A leucine on a β-strand, with an aspartate beside it, lay at the centre of the modelled binding site on the target, a DUF971 domain-containing protein from Chloroflexota. The binder was a nanobody (VHH), numbered here sequentially along its chain rather than by an antibody scheme. All structures and binding effects described below were computed, and none represents an experimental measurement.

Target sequence: MTVRQNPERVPGITLLRLEPDGIHAVWEDGHGSHYPYRFLRGNCPCAMCVLEGTNQRVVFEKDVPEDVIALDWMQVGRYAVQFLWSDAHETGIFTFQYLRHLDGELRG

Starting nanobody: QVQLQESGGGLVQAGGSLRLSCAASGNTFSEHAMGWYRQAPGKEREFVAAINPVGLTAYADSVKGRFTISRDNAKNTVYLQMNSLKPEDTAVYYCASRMLKYWGQGTQVTVSS

In the starting model, the nanobody's Ala33, Ala50 and Asn52 gathered around that leucine, Leu71, while its His32 hydrogen-bonded to the neighbouring Asp72. CDR2 extended toward target Leu18, Pro20 and Tyr37, and CDR3 reached Met74, Leu84 and Glu90. Each mutant was compared with the parent sequence, meaning the best design at that point.

The A33V substitution in CDR1 was predicted to be harmful. Ala33 had packed against target Leu71 and Asp72 and made a backbone hydrogen bond to Asp72. With valine, the complex could not be modelled with confidence, possibly because a β-branched side chain crowded this close approach.

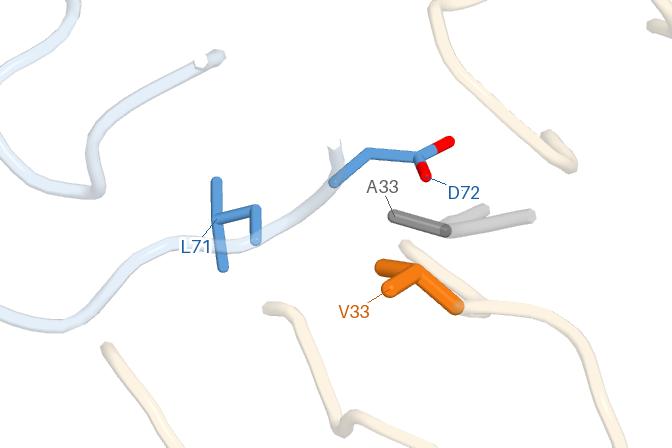
A33V beside target Leu71 and Asp72, with the old side chain in gray, the new one in orange and target residues in blue. Dashes in these pictures mark polar contacts in a single prediction; the text follows the consensus of the predictions, so the two can differ.

With N52S in CDR2, predicted binding was essentially unchanged. Serine still packed on target Leu71 but lacked the asparagine's hydrogen bond to the backbone of Ala70, while the binder's Met99 gained contact with target Phe83. That hydrogen bond thus appeared dispensable with a small polar replacement. The parent sequence was retained.

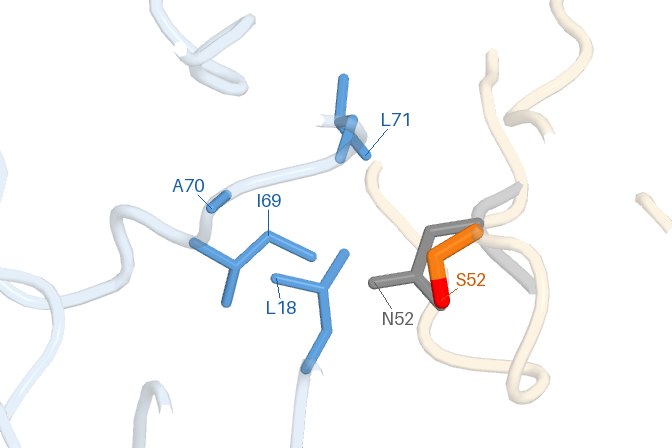
N52S with target Leu18, Ile69, Ala70 and Leu71.

The V54I mutant was predicted to bind more tightly. Val54, in CDR2, had packed only on target Leu18, whereas isoleucine also reached Glu19 and Pro20. The extra carbon probably covered more of the nonpolar surface where this strand runs into a loop. The mutant became the parent sequence.

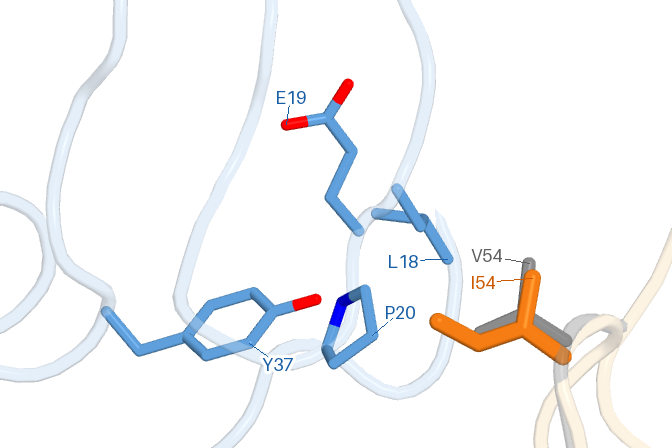
V54I with target Leu18, Glu19, Pro20 and Tyr37.

At the adjacent CDR2 position, P53S greatly improved predicted binding. The contacts did not explain the gain: proline had only grazed target Leu18 and Leu71, serine only grazed Leu18, and the binder's Met99 lost its packing on Leu84. Removing the proline ring may have let the loop settle more favourably. The substitution was carried forward alongside V54I.

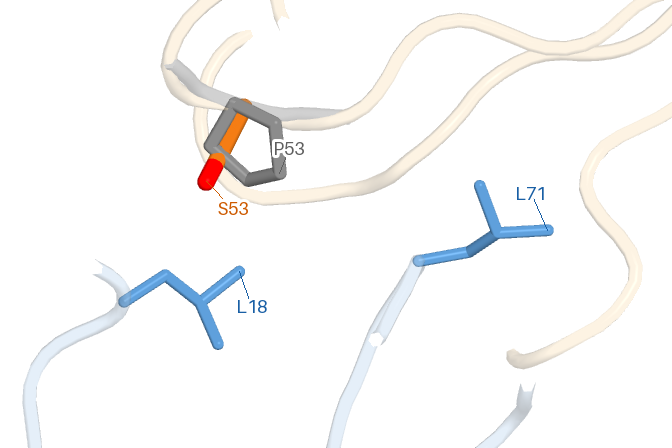
P53S near target Leu18 and Leu71.

N52F was predicted to be very harmful. In the parent sequence, Asn52 now packed on target Leu18 as well as Leu71 and still hydrogen-bonded to the Ala70 backbone. The mutant gave no reliable binding arrangement, suggesting that an aromatic ring could not be accommodated between the two leucines.

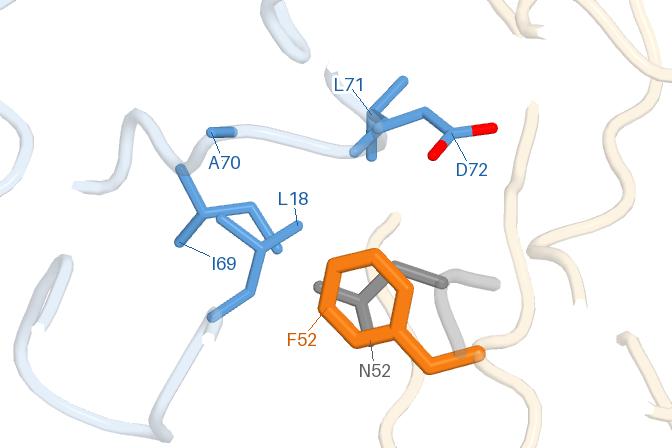
N52F with target Leu18, Ile69, Ala70, Leu71 and Asp72.

Predicted binding was reduced by A58E in CDR2. Glutamate packed on target Ser86, which alanine had scarcely reached, but the binder's Leu56 lost contact with Pro20 and Tyr37, and its Lys64 lost a salt bridge to Asp67. The longer, charged side chain appeared to gain a minor contact at the expense of more useful ones nearby.

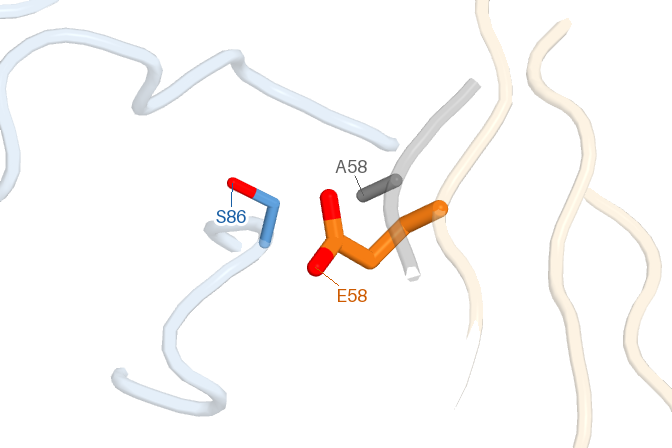
A58E beside target Ser86.

The A33N mutant was predicted to bind far more weakly. Asparagine preserved the alanine's packing on target Leu71 and Asp72 and its backbone hydrogen bond, and the binder's Met99 regained Leu84, so the contacts alone did not account for the result. One possible cost was confining a larger, polar amide against Leu71 with no new hydrogen bond in return.

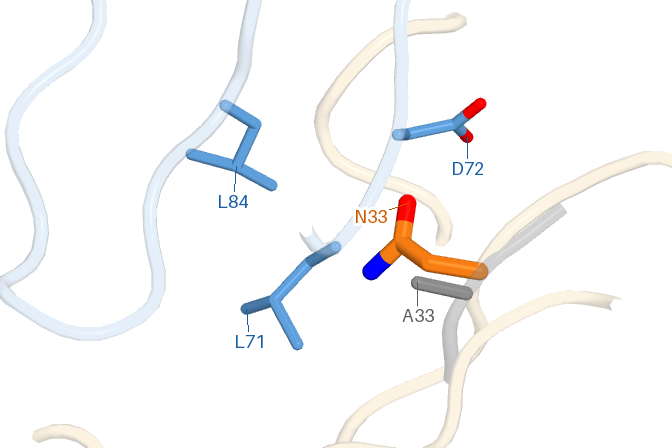
A33N with target Leu71, Asp72 and Leu84.

In CDR3, R98P was predicted to be helpful. Arg98 had packed on target Leu84 and formed a salt bridge with Glu90. Proline kept the packing, the binder's Lys101 took over the salt bridge, and Met99 again packed on Leu84. The ring may have steadied the short loop in a shape that suited both neighbours. R98P joined V54I and P53S in the parent sequence.

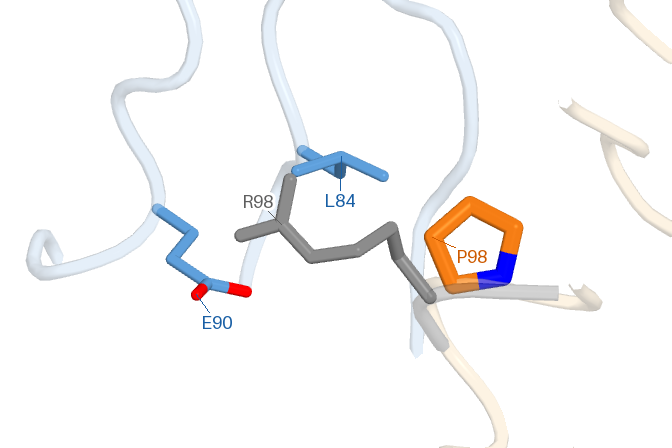
R98P with target Leu84 and Glu90.

I54G sharply reduced predicted binding. Isoleucine had lain across target Leu18, Glu19 and Pro20, whereas glycine retained only a marginal contact with Leu18. The preference for isoleucine over valine, and the heavy penalty for glycine, pointed to a need for nonpolar bulk here, although added loop flexibility may also have contributed.

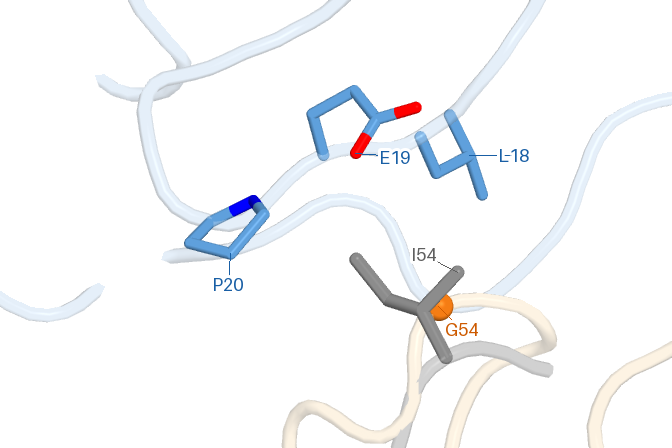
I54G with target Leu18, Glu19 and Pro20.

The CDR2 mutant A50I was predicted to bind more weakly. Both side chains packed on target Leu71, but with isoleucine the binder's Asn52 lost Leu18, Leu56 lost Tyr37, and Lys101 lost its salt bridge to Glu90. These scattered losses suggested that extra bulk at the centre of the site shifted the whole nanobody.

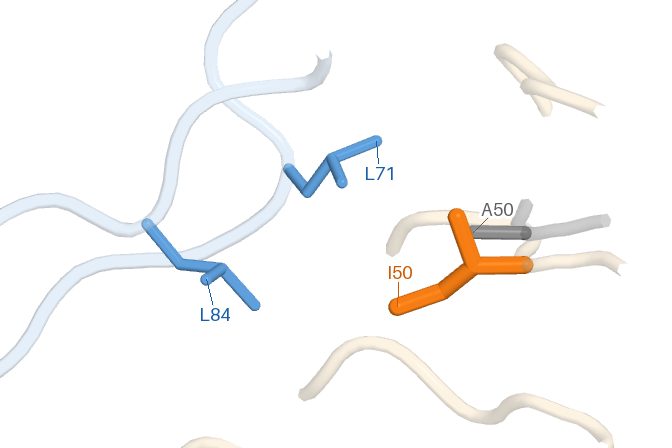
A50I with target Leu71 and Leu84.

For A33S, predicted binding was reduced. Serine kept the alanine's contacts with target Leu71 and Asp72 and added a further hydrogen bond to Asp72, which may not have repaid the cost of stripping water from the hydroxyl. Alanine had now outperformed both a larger nonpolar residue and the polar alternatives, consistent with a snug space best filled by a methyl group.

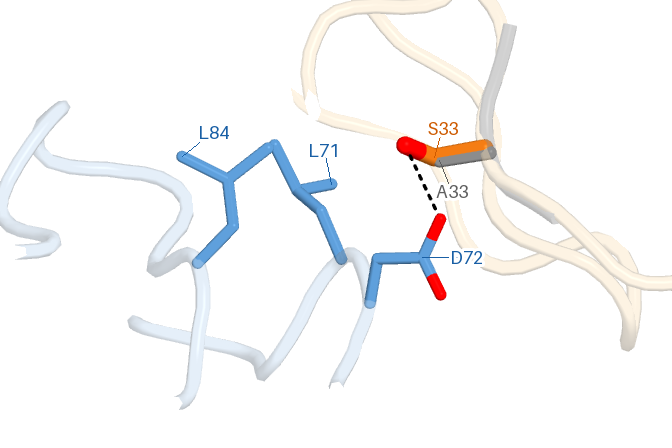
A33S with target Leu71, Asp72 and Leu84.

N52L was predicted to be strongly harmful. Asn52 had combined packing on target Leu18 and Leu71 with a hydrogen bond to the Ala70 backbone, and no dependable complex emerged without it in this mutant. Leucine is only modestly larger than asparagine, so polarity or shape probably mattered in addition to size.

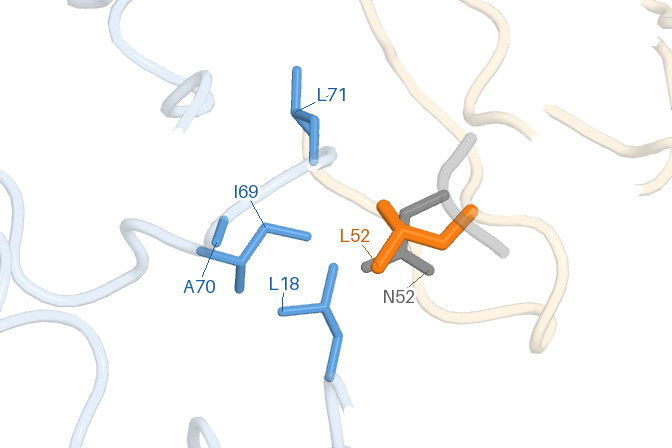
N52L with target Leu18, Ile69, Ala70 and Leu71.

The N52I mutant was likewise predicted to bind much more weakly, and its placement on the target was uncertain. Isoleucine could not hydrogen-bond to target Ala70 through its side chain, but serine had been tolerated without that bond. The more likely problem was a bulky hydrocarbon pressed against a polar stretch of target backbone.

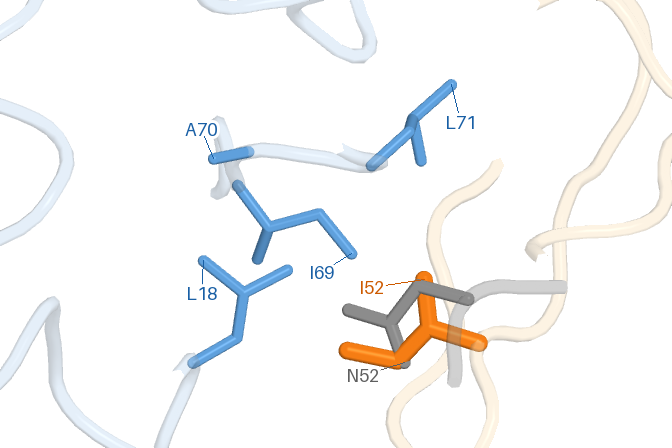
N52I with target Leu18, Ile69, Ala70 and Leu71.

M99Y, in CDR3, was predicted to be harmful. Met99 had spread over target Asp72, Trp73, Met74, Phe83 and Leu84, while tyrosine reached only Asp72 and Met74. The binder's His32 and Ala33 also lost their packing on Asp72. A flexible methionine could presumably follow this strand surface where a rigid ring could not.

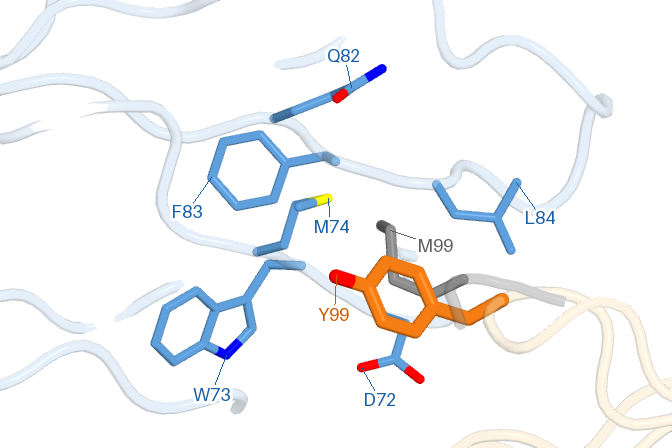
M99Y with target Asp72, Trp73, Met74, Gln82, Phe83 and Leu84.

When N52F was introduced again, now into the parent sequence carrying R98P, predicted binding was once more greatly reduced. No trustworthy arrangement replaced the asparagine's contacts with target Leu18, Ala70 and Leu71. The change in CDR3 had evidently not made phenylalanine acceptable in CDR2.

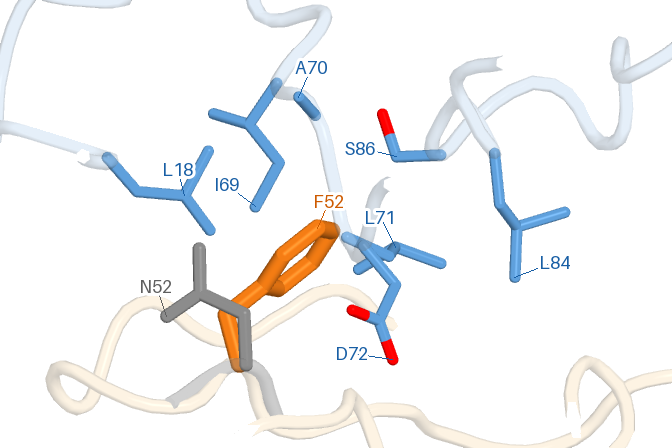
N52F laid onto the earlier design's pose, with target Leu18, Ile69, Ala70, Leu71, Asp72, Leu84 and Ser86.

S53V was predicted to be harmless but offered no clear gain. Serine lightly brushed target Leu18 and Leu71, and valine brushed only Leu18. Their similar performance suggested that the earlier benefit of P53S came from removing proline rather than from adding a hydroxyl. Ser53 was kept.

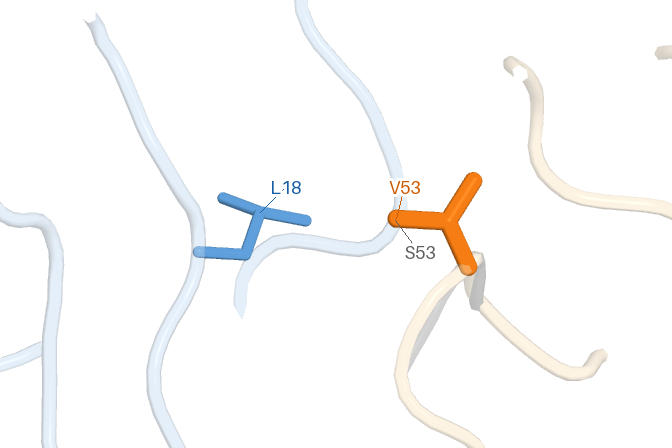
S53V near target Leu18.

The best design overall carried P53S, V54I and R98P. It was predicted to bind far more tightly than the starting nanobody, and its interface was modelled with confidence.

Final nanobody: QVQLQESGGGLVQAGGSLRLSCAASGNTFSEHAMGWYRQAPGKEREFVAAINSIGLTAYADSVKGRFTISRDNAKNTVYLQMNSLKPEDTAVYYCASPMLKYWGQGTQVTVSS

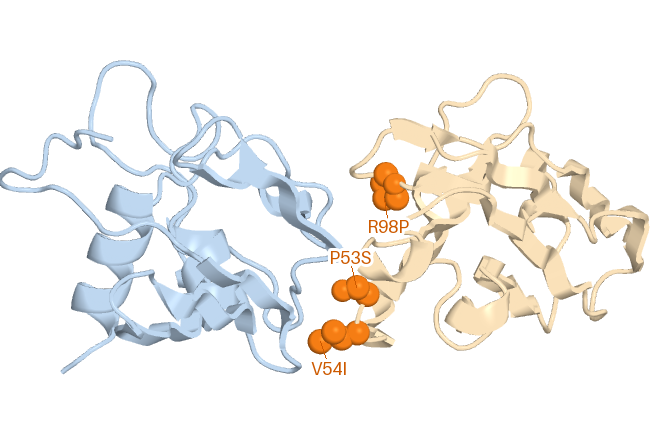
The final complex, with the target in pale blue, the nanobody in pale orange and the side chains changed by P53S, V54I and R98P as orange spheres.

Taken together, the predictions favoured compact side chains around target Leu71 and Asp72. Alanine was preferred at binder positions 33 and 50, next to a His32 that hydrogen-bonded to Asp72 and was not varied. Position 52, facing the Ala70 backbone, needed a small polar residue such as asparagine or serine. Nonpolar coverage was favoured on either side of this centre, with isoleucine at position 54 against target Leu18, Glu19 and Pro20, and flexible methionine at position 99 across Asp72 to Met74, Phe83 and Leu84. The binder's Leu56, also unvaried, covered target Pro20, Tyr37 and Ile69. Proline suited position 98, where it packed on Leu84 and left Glu90 to the binder's Lys101, whereas position 53 did better without proline.

The predictions argued against larger or polar residues at position 33, extra bulk at 50, large hydrophobic residues at 52, glycine at 54, glutamate at 58 and tyrosine at 99. An added hydrogen bond or local contact was not enough in itself, and the models favoured extending nonpolar packing at the edge of the site while preserving the close fit over Leu71 and Asp72.